User: This site on the bacterial protein Lmo1659 mixes charged and amide side chains with exposed hydrophobic ones. How can a nanobody cover the greasy parts while satisfying the polar groups beside them?

Target: MITYYFNNKADDKGRHEVHERTCRYLPENKTEIGVFSSCQDAIRQAKLQHFQKEFDGCFWCSRSCHKG

Starting nanobody: QVQLVESGGGLVQPGGSLRLSCAASGFVGGIHYSTWVRQAPGKGPEWIATIQNSGLAYYADSTKGRFTISRDNAKNTLYLQMTSLKPEDTALYYCARLEYGDDPDGDKLYRGPGTQVTVSS

Backbone model:
């Protein structure tokens, strides 16, 4: 299990990227989601905490959740 | 038919306790994200607590240490034990359950009609 964050800045499609704590591309301007065993669980929790935001997985650290 | 029905709300004095229940029926499949959310009049929804299928629980800072989420899988029931209640806890409390899809965009969120909690002298 590892800490996940989301980028406070949305991408071009209005989605906030989700990263593991150890991600090379971890943004400086981020919000902690919590500790999870998968990016799927991290995104599920983030959607519950932030009903009006959309999320995407980082291509590098969260590939299985990445939509592009 | 999928149903979530909350109960246990009511009028309580500050410092009091309540236990909310959320009975679930009609769900197919096994893995669920179960959560409590509240909404005060004129405000947006506020996430309170989540319990994952693993049993791991997360709590909002506003209620941390006062509220406890739990579940009874045999009864398909989710609970919220509330203690040290304050007037600012007054809200409609509803449970929500995520039915997992292949990925989070495919999840379906179900919620009940809610149960009113009023904390007043």
């Amino acid at each position: 299990m590892i800490t996940y964050y989301f980028n406070n800045k949305a991408d071009d499609k209005g989605r906030h990227e989700v990263h593991e704590r150890t991600c090379r591309y971890l943004p400086e301007n981020k919000t902690e989601i919590g500790v999870f065993s998968s990016c799927q669980d991290a995104i599920r929790q983030a959607k519950l905490q932030h009903f009006q935001k959309e999320f995407d997985g980082c291509f590098w650290c969260s590939r299985s959740c990445h939509k592009g | 038919q999928v149903q979530l029905v909350e109960s246990g709300g009511g009028l309580v004095q500050p410092g009091g306790s309540l236990r909310l229940s959320c009975a679930a029926s009609g769900f197919v499949g096994g893995i669920h994200y179960s959560t409590w959310v509240r909404q005060a009049p004129g405000k947006g929804p506020e996430w309170i607590a989540t319990i994952q299928n693993s049993g791991l629980a997360y709590y909002a800072d506003s209620t941390k240490g006062r509220f406890t989420i739990s579940r009874d899988n045999a009864k398909n029931t989710l609970y919220l034990q509330m203690t040290s209640l304050k007037p600012e806890d007054t809200a409609l409390y509803y449970c929500a359950r995520l039915e997992y899809g292949d990925d989070p965009d495919g999840d379906k969120l179900y919620r009940g009609p809610g149960t009113q909690v009023t904390v007043s002298s």

Expert: It starts on a helix carrying target Asp41, Arg44, Gln45 and Leu48, flanked by target Phe36 and Phe51. All structures and binding outcomes here are computed, not measured. Numbering is sequential along each chain, not by an antibody scheme. Each variant is built on, and compared with, the best so far: the working design.

User: Binder Tyr58 touches target Phe36 and hydrogen-bonds to the Val35 backbone, while binder Asp105 forms salt bridges with target Lys47 and Lys67. Does binding survive Y58I/D105W intact?

Expert: Yes, predicted binding is about the same. Ile58 meets target Gln45, and Trp105 lies against target Cys65 and Lys67. New packing may offset the lost polar bonds. The starting nanobody remains the working design.

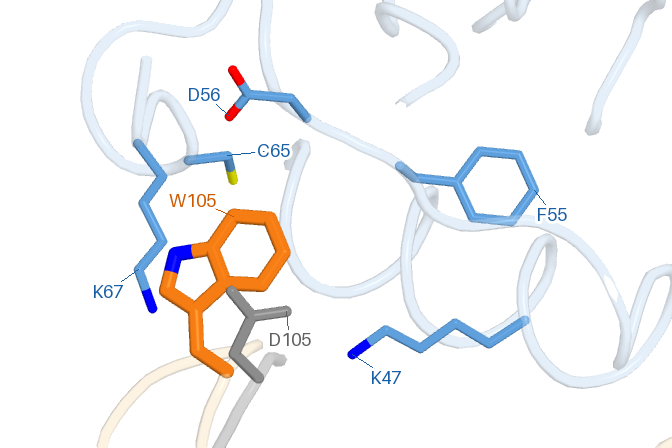
D105W, with the old side chain gray, the new one orange, and target Lys47, Asp56, Cys65 and Lys67 blue. Dashes in these pictures mark polar contacts in a single prediction; the discussion ignores those that don't recur across predictions.

User: At those same positions, does Y58L/D105H bind less or more avidly?

Expert: More avidly, by prediction, and it becomes the working design. Leu58 touches target Phe36 and Gln45, while His105 hydrogen-bonds to target Asp56 and the Cys65 backbone. Histidine may suit an acidic neighbor better than aspartate does, but neither substitution can be credited alone.

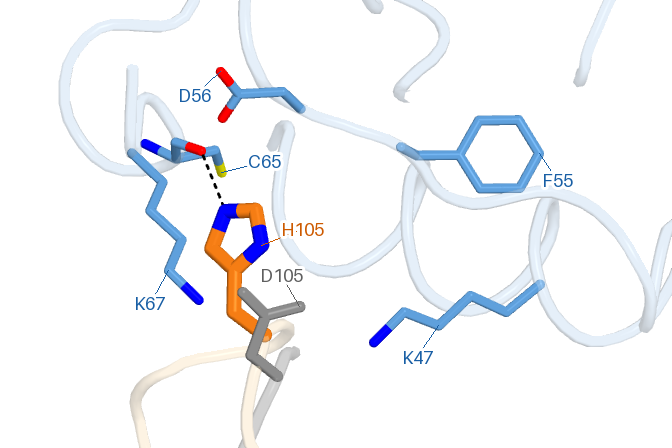
D105H with target Lys47, Asp56, Cys65 and Lys67.

User: Binder Tyr33 hydrogen-bonds to target Asp41 and touches Arg44 and Leu48. Tell me whether Y33W gains or loses affinity.

Expert: It gains predicted affinity and is kept. Trp33 gives up the hydrogen bond but spans target Phe36, Asp41, Arg44, Gln45 and Leu48. The broader indole probably covers the helix more fully.

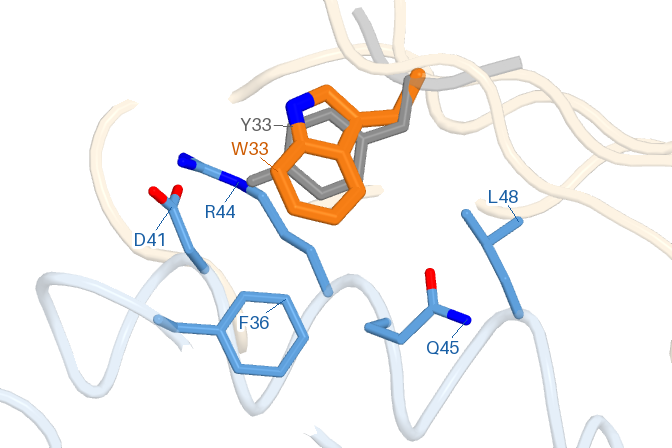
Y33W with target Phe36, Asp41, Arg44, Gln45 and Leu48.

User: Binder Thr50 hydrogen-bonds to target Gln45. I need a binder at least as good as the working design. Does T50Y clear that bar?

Expert: No, its predicted binding falls far short. No reliable bound arrangement emerges, so its contacts are unknown. A bulky ring may not fit where threonine does.

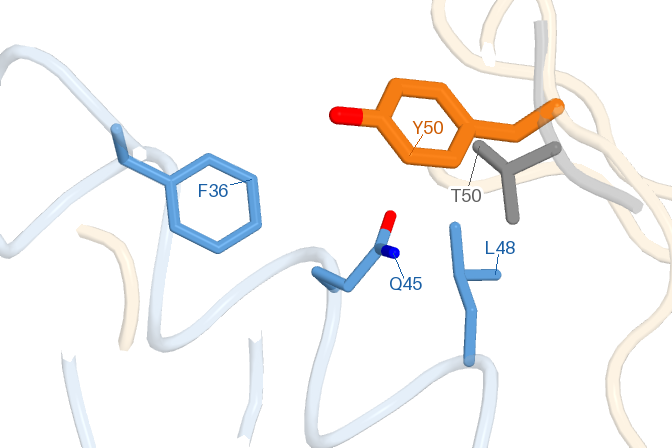
T50Y with target Phe36, Gln45 and Leu48.

User: Binder His32, in CDR1, has no consistent target contact. What is the expected outcome of H32Y?

Expert: Probably improved binding, so it joins the working design. Tyr32 has no consistent contact either, and the contacts do not explain the gain.

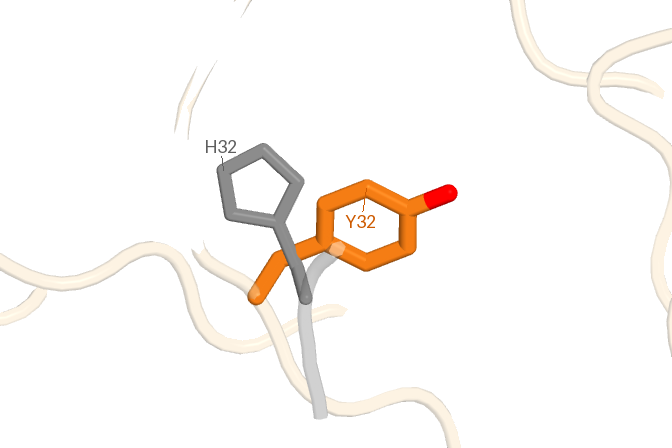
H32Y, with no target residue near enough to draw.

User: Binder Leu58, in CDR2, rests against target Phe36. Does binding survive L58P intact?

Expert: No, it is predicted to weaken sharply. Pro58 leaves target Phe36 and only grazes Gln45. Proline also lacks a backbone NH and may distort the binder's strand.

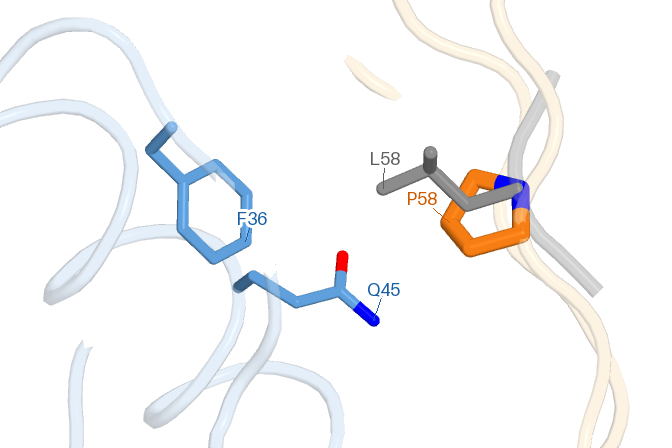
L58P with target Phe36 and Gln45.

User: Binder Trp33 now covers target Asp41, Arg44, Gln45 and Leu48. Does W33L bind less or more avidly?

Expert: Less avidly, in the prediction. Leu33 reaches only target Arg44 and Leu48, suggesting that hydrophobicity cannot replace the indole's breadth.

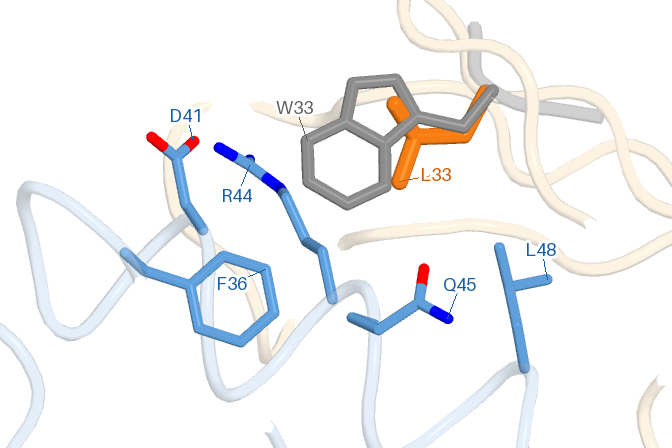
W33L with target Asp41, Arg44, Gln45 and Leu48.

User: Binder Gln52, in CDR2, just brushes target Phe36. Tell me whether Q52G gains or loses affinity.

Expert: It loses a great deal of predicted affinity. Gly52 has no lasting target contact. So faint a lost contact hardly explains the drop; glycine may also loosen the loop.

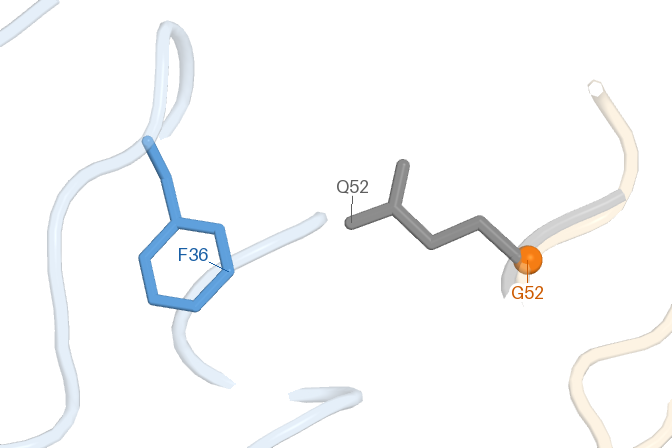
Q52G with target Phe36.

User: Binder Asp103, in CDR3, grazes target Arg44. Is D103T at least as good as the working design?

Expert: Yes, predicted binding roughly matches it. Thr103 also grazes target Arg44, so the charge here seems to matter little. With no gain, Asp103 stays.

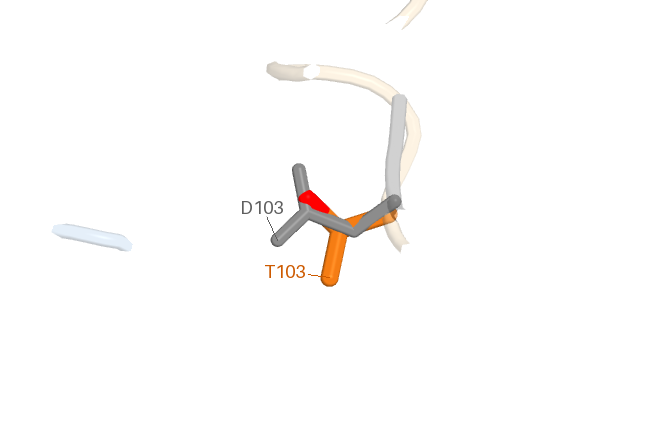
D103T, with no target residue near enough to draw.

User: Binder Thr35 sits against target Leu48. What is the expected outcome of T35N?

Expert: Probably greatly diminished binding. Asn35 still touches target Leu48, but binder Thr50 loses its bond to target Gln45, and binder Leu58 leaves target Phe36. The more polar amide may suit this hydrophobic spot poorly and shift the interface.

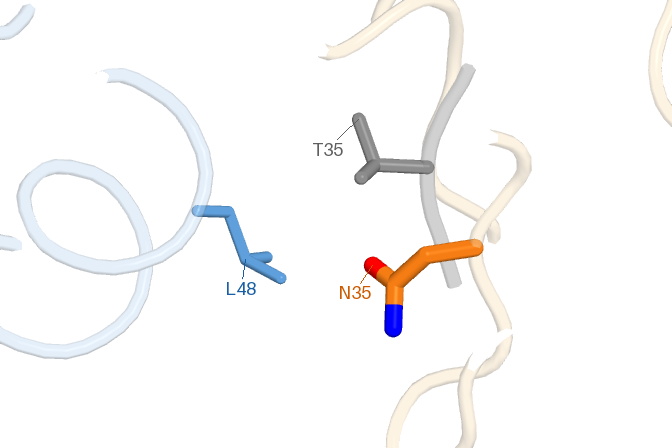
T35N with target Leu48.

User: Returning to binder Trp33, which lies across the target helix, does binding survive W33Y intact?

Expert: No, modelled binding weakens greatly. Tyr33 regains its hydrogen bond to target Asp41 but packs against only Arg44 and Leu48. Coverage again seems worth more than that bond.

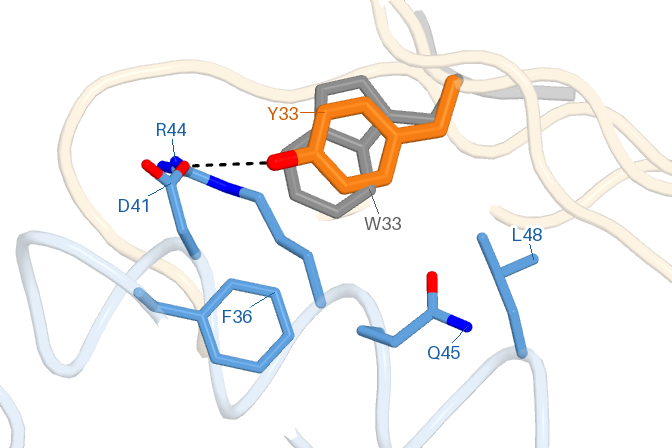
W33Y with target Asp41, Arg44, Gln45 and Leu48.

User: Binder Thr35 touches target Leu48, and binder Thr50 bonds to target Gln45. Does T35F/T50S bind less or more avidly?

Expert: Far less avidly, as computed. Both contacts persist, but binder Trp33 loses target Leu48, and binder Tyr94 and Ala96 lose target Phe51. The phenyl ring may wedge the surfaces apart, though this pair does not isolate its effect.

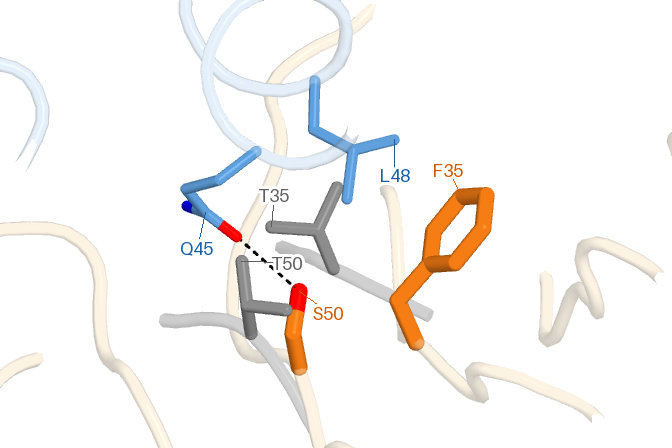
T35F/T50S with target Gln45 and Leu48.

User: Tell me whether T35Y alone, beside target Leu48, gains or loses affinity.

Expert: It loses predicted affinity heavily. Tyr35 touches target Leu48, yet binder Trp33, Tyr94 and Ala96 lose the same contacts as before. This supports the inference that a ring at position 35 crowds the interface.

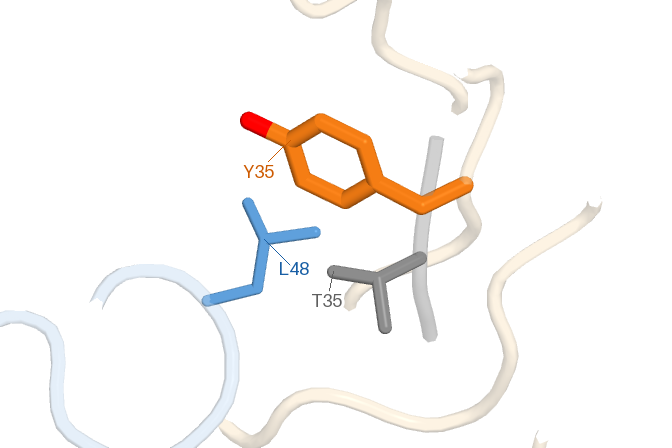
T35Y with target Leu48.

User: Binder Leu98, in CDR3, nestles against target Arg44, Lys47 and Leu48. Does L98E at least match the working design?

Expert: No, it is predicted to fall far short. Glu98 forms a salt bridge with target Arg44 but loses leucine's packing, and binder Trp33 also loses target Leu48. The charge pair probably cannot repay the cost of stripping water from glutamate and giving up hydrophobic contact.

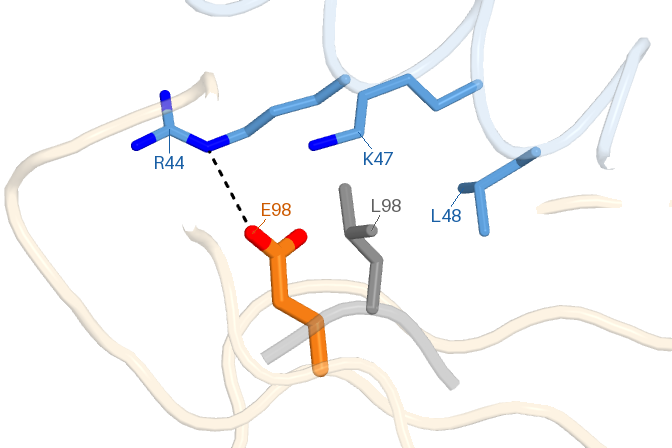
L98E with target Arg44, Lys47 and Leu48.

User: Back at binder Gln52, with its faint touch on target Phe36, what is the expected outcome of Q52A?

Expert: Probably diminished binding, though less severely than with glycine. Ala52 makes no stable target contact. Flexibility alone seems an incomplete explanation, and side-chain length may matter too.

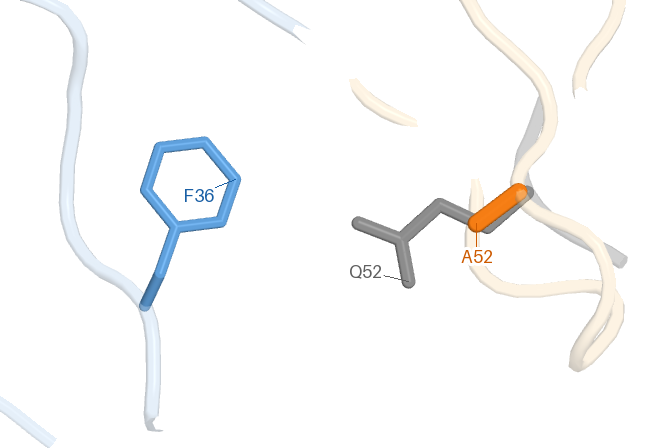
Q52A with target Phe36.

User: Binder Tyr100, in CDR3, leans on target Arg44. Does binding survive Y100L intact?

Expert: Yes, and it is predicted to improve, so Leu100 enters the working design. It keeps the contact, and the backbone of binder Gly101 gains a hydrogen bond to target Arg44. The smaller side chain may let the loop settle closer.

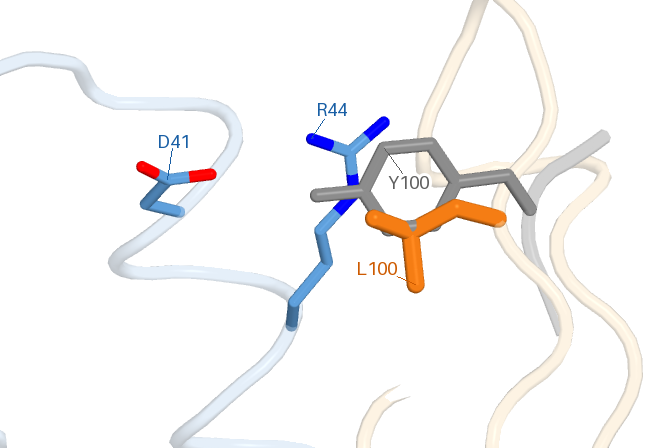
Y100L with target Asp41 and Arg44.

User: Binder Asp102 only skims target Arg44. Does D102P bind less or more avidly?

Expert: About equally avidly, by prediction. Pro102 skims the same residue, suggesting that this loop position needs no charge and tolerates a constrained backbone. Asp102 stays.

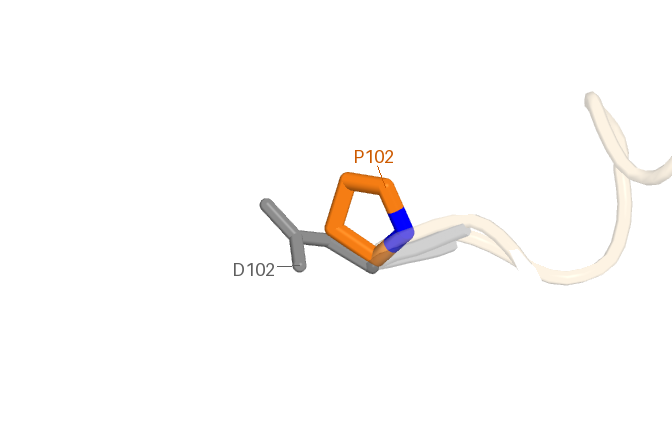
D102P, with no target residue near enough to draw.

User: Tell me whether Q52M, replacing the glutamine that brushes target Phe36, gains or loses affinity.

Expert: Neither; predicted affinity is about unchanged, and Gln52 stays. Met52 packs against target Phe36. Together with the glycine and alanine results, this suggests that length matters more here than polarity.

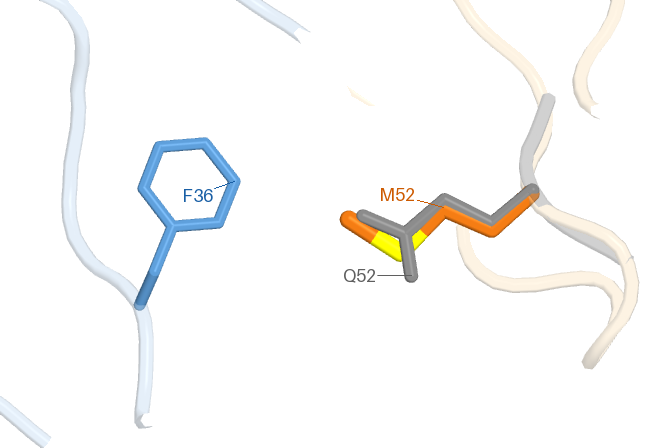
Q52M with target Phe36.

User: Which design is best overall, and what does this target want?

Expert: The best carries H32Y/Y33W/Y58L/Y100L/D105H and is predicted to bind far better than the start, with a confidently modelled interface.

Final nanobody: QVQLVESGGGLVQPGGSLRLSCAASGFVGGIYWSTWVRQAPGKGPEWIATIQNSGLALYADSTKGRFTISRDNAKNTLYLQMTSLKPEDTALYYCARLELGDDPHGDKLYRGPGTQVTVSS

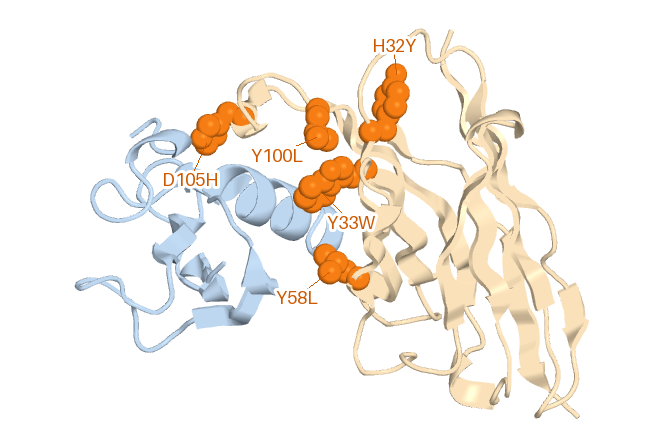
The final complex, with the target pale blue, the binder pale orange and side chains that differ from the start as orange spheres.

The predictions favor broad, close packing along the target helix. That means binder Trp33 across target Asp41, Arg44, Gln45 and Leu48, with leucines at binder positions 98 and 100 against target Arg44. Compact threonines suit binder positions 35 and 50, one touching target Leu48 and the other hydrogen-bonding to target Gln45.

On the flanks, binder Leu58 covers target Phe36, while binder Val37, Tyr94, Ala96, Leu109 and Arg111 surround target Phe51. Polar bonds complete the fit: binder Gly101 and Asp107 engage target Arg44, and binder His105, adopted together with Leu58, bonds to the backbone of target Phe55 and Cys65. The predictions also favor a long side chain at binder position 52 and, for unclear reasons, tyrosine at 32, while 102 and 103 tolerate the substitutions tried.

In the binder, they disfavor aromatic rings at 35 or 50, asparagine at 35, smaller side chains at 33, glycine or alanine at 52, proline at 58, and trading the packing of Leu98 for a salt bridge.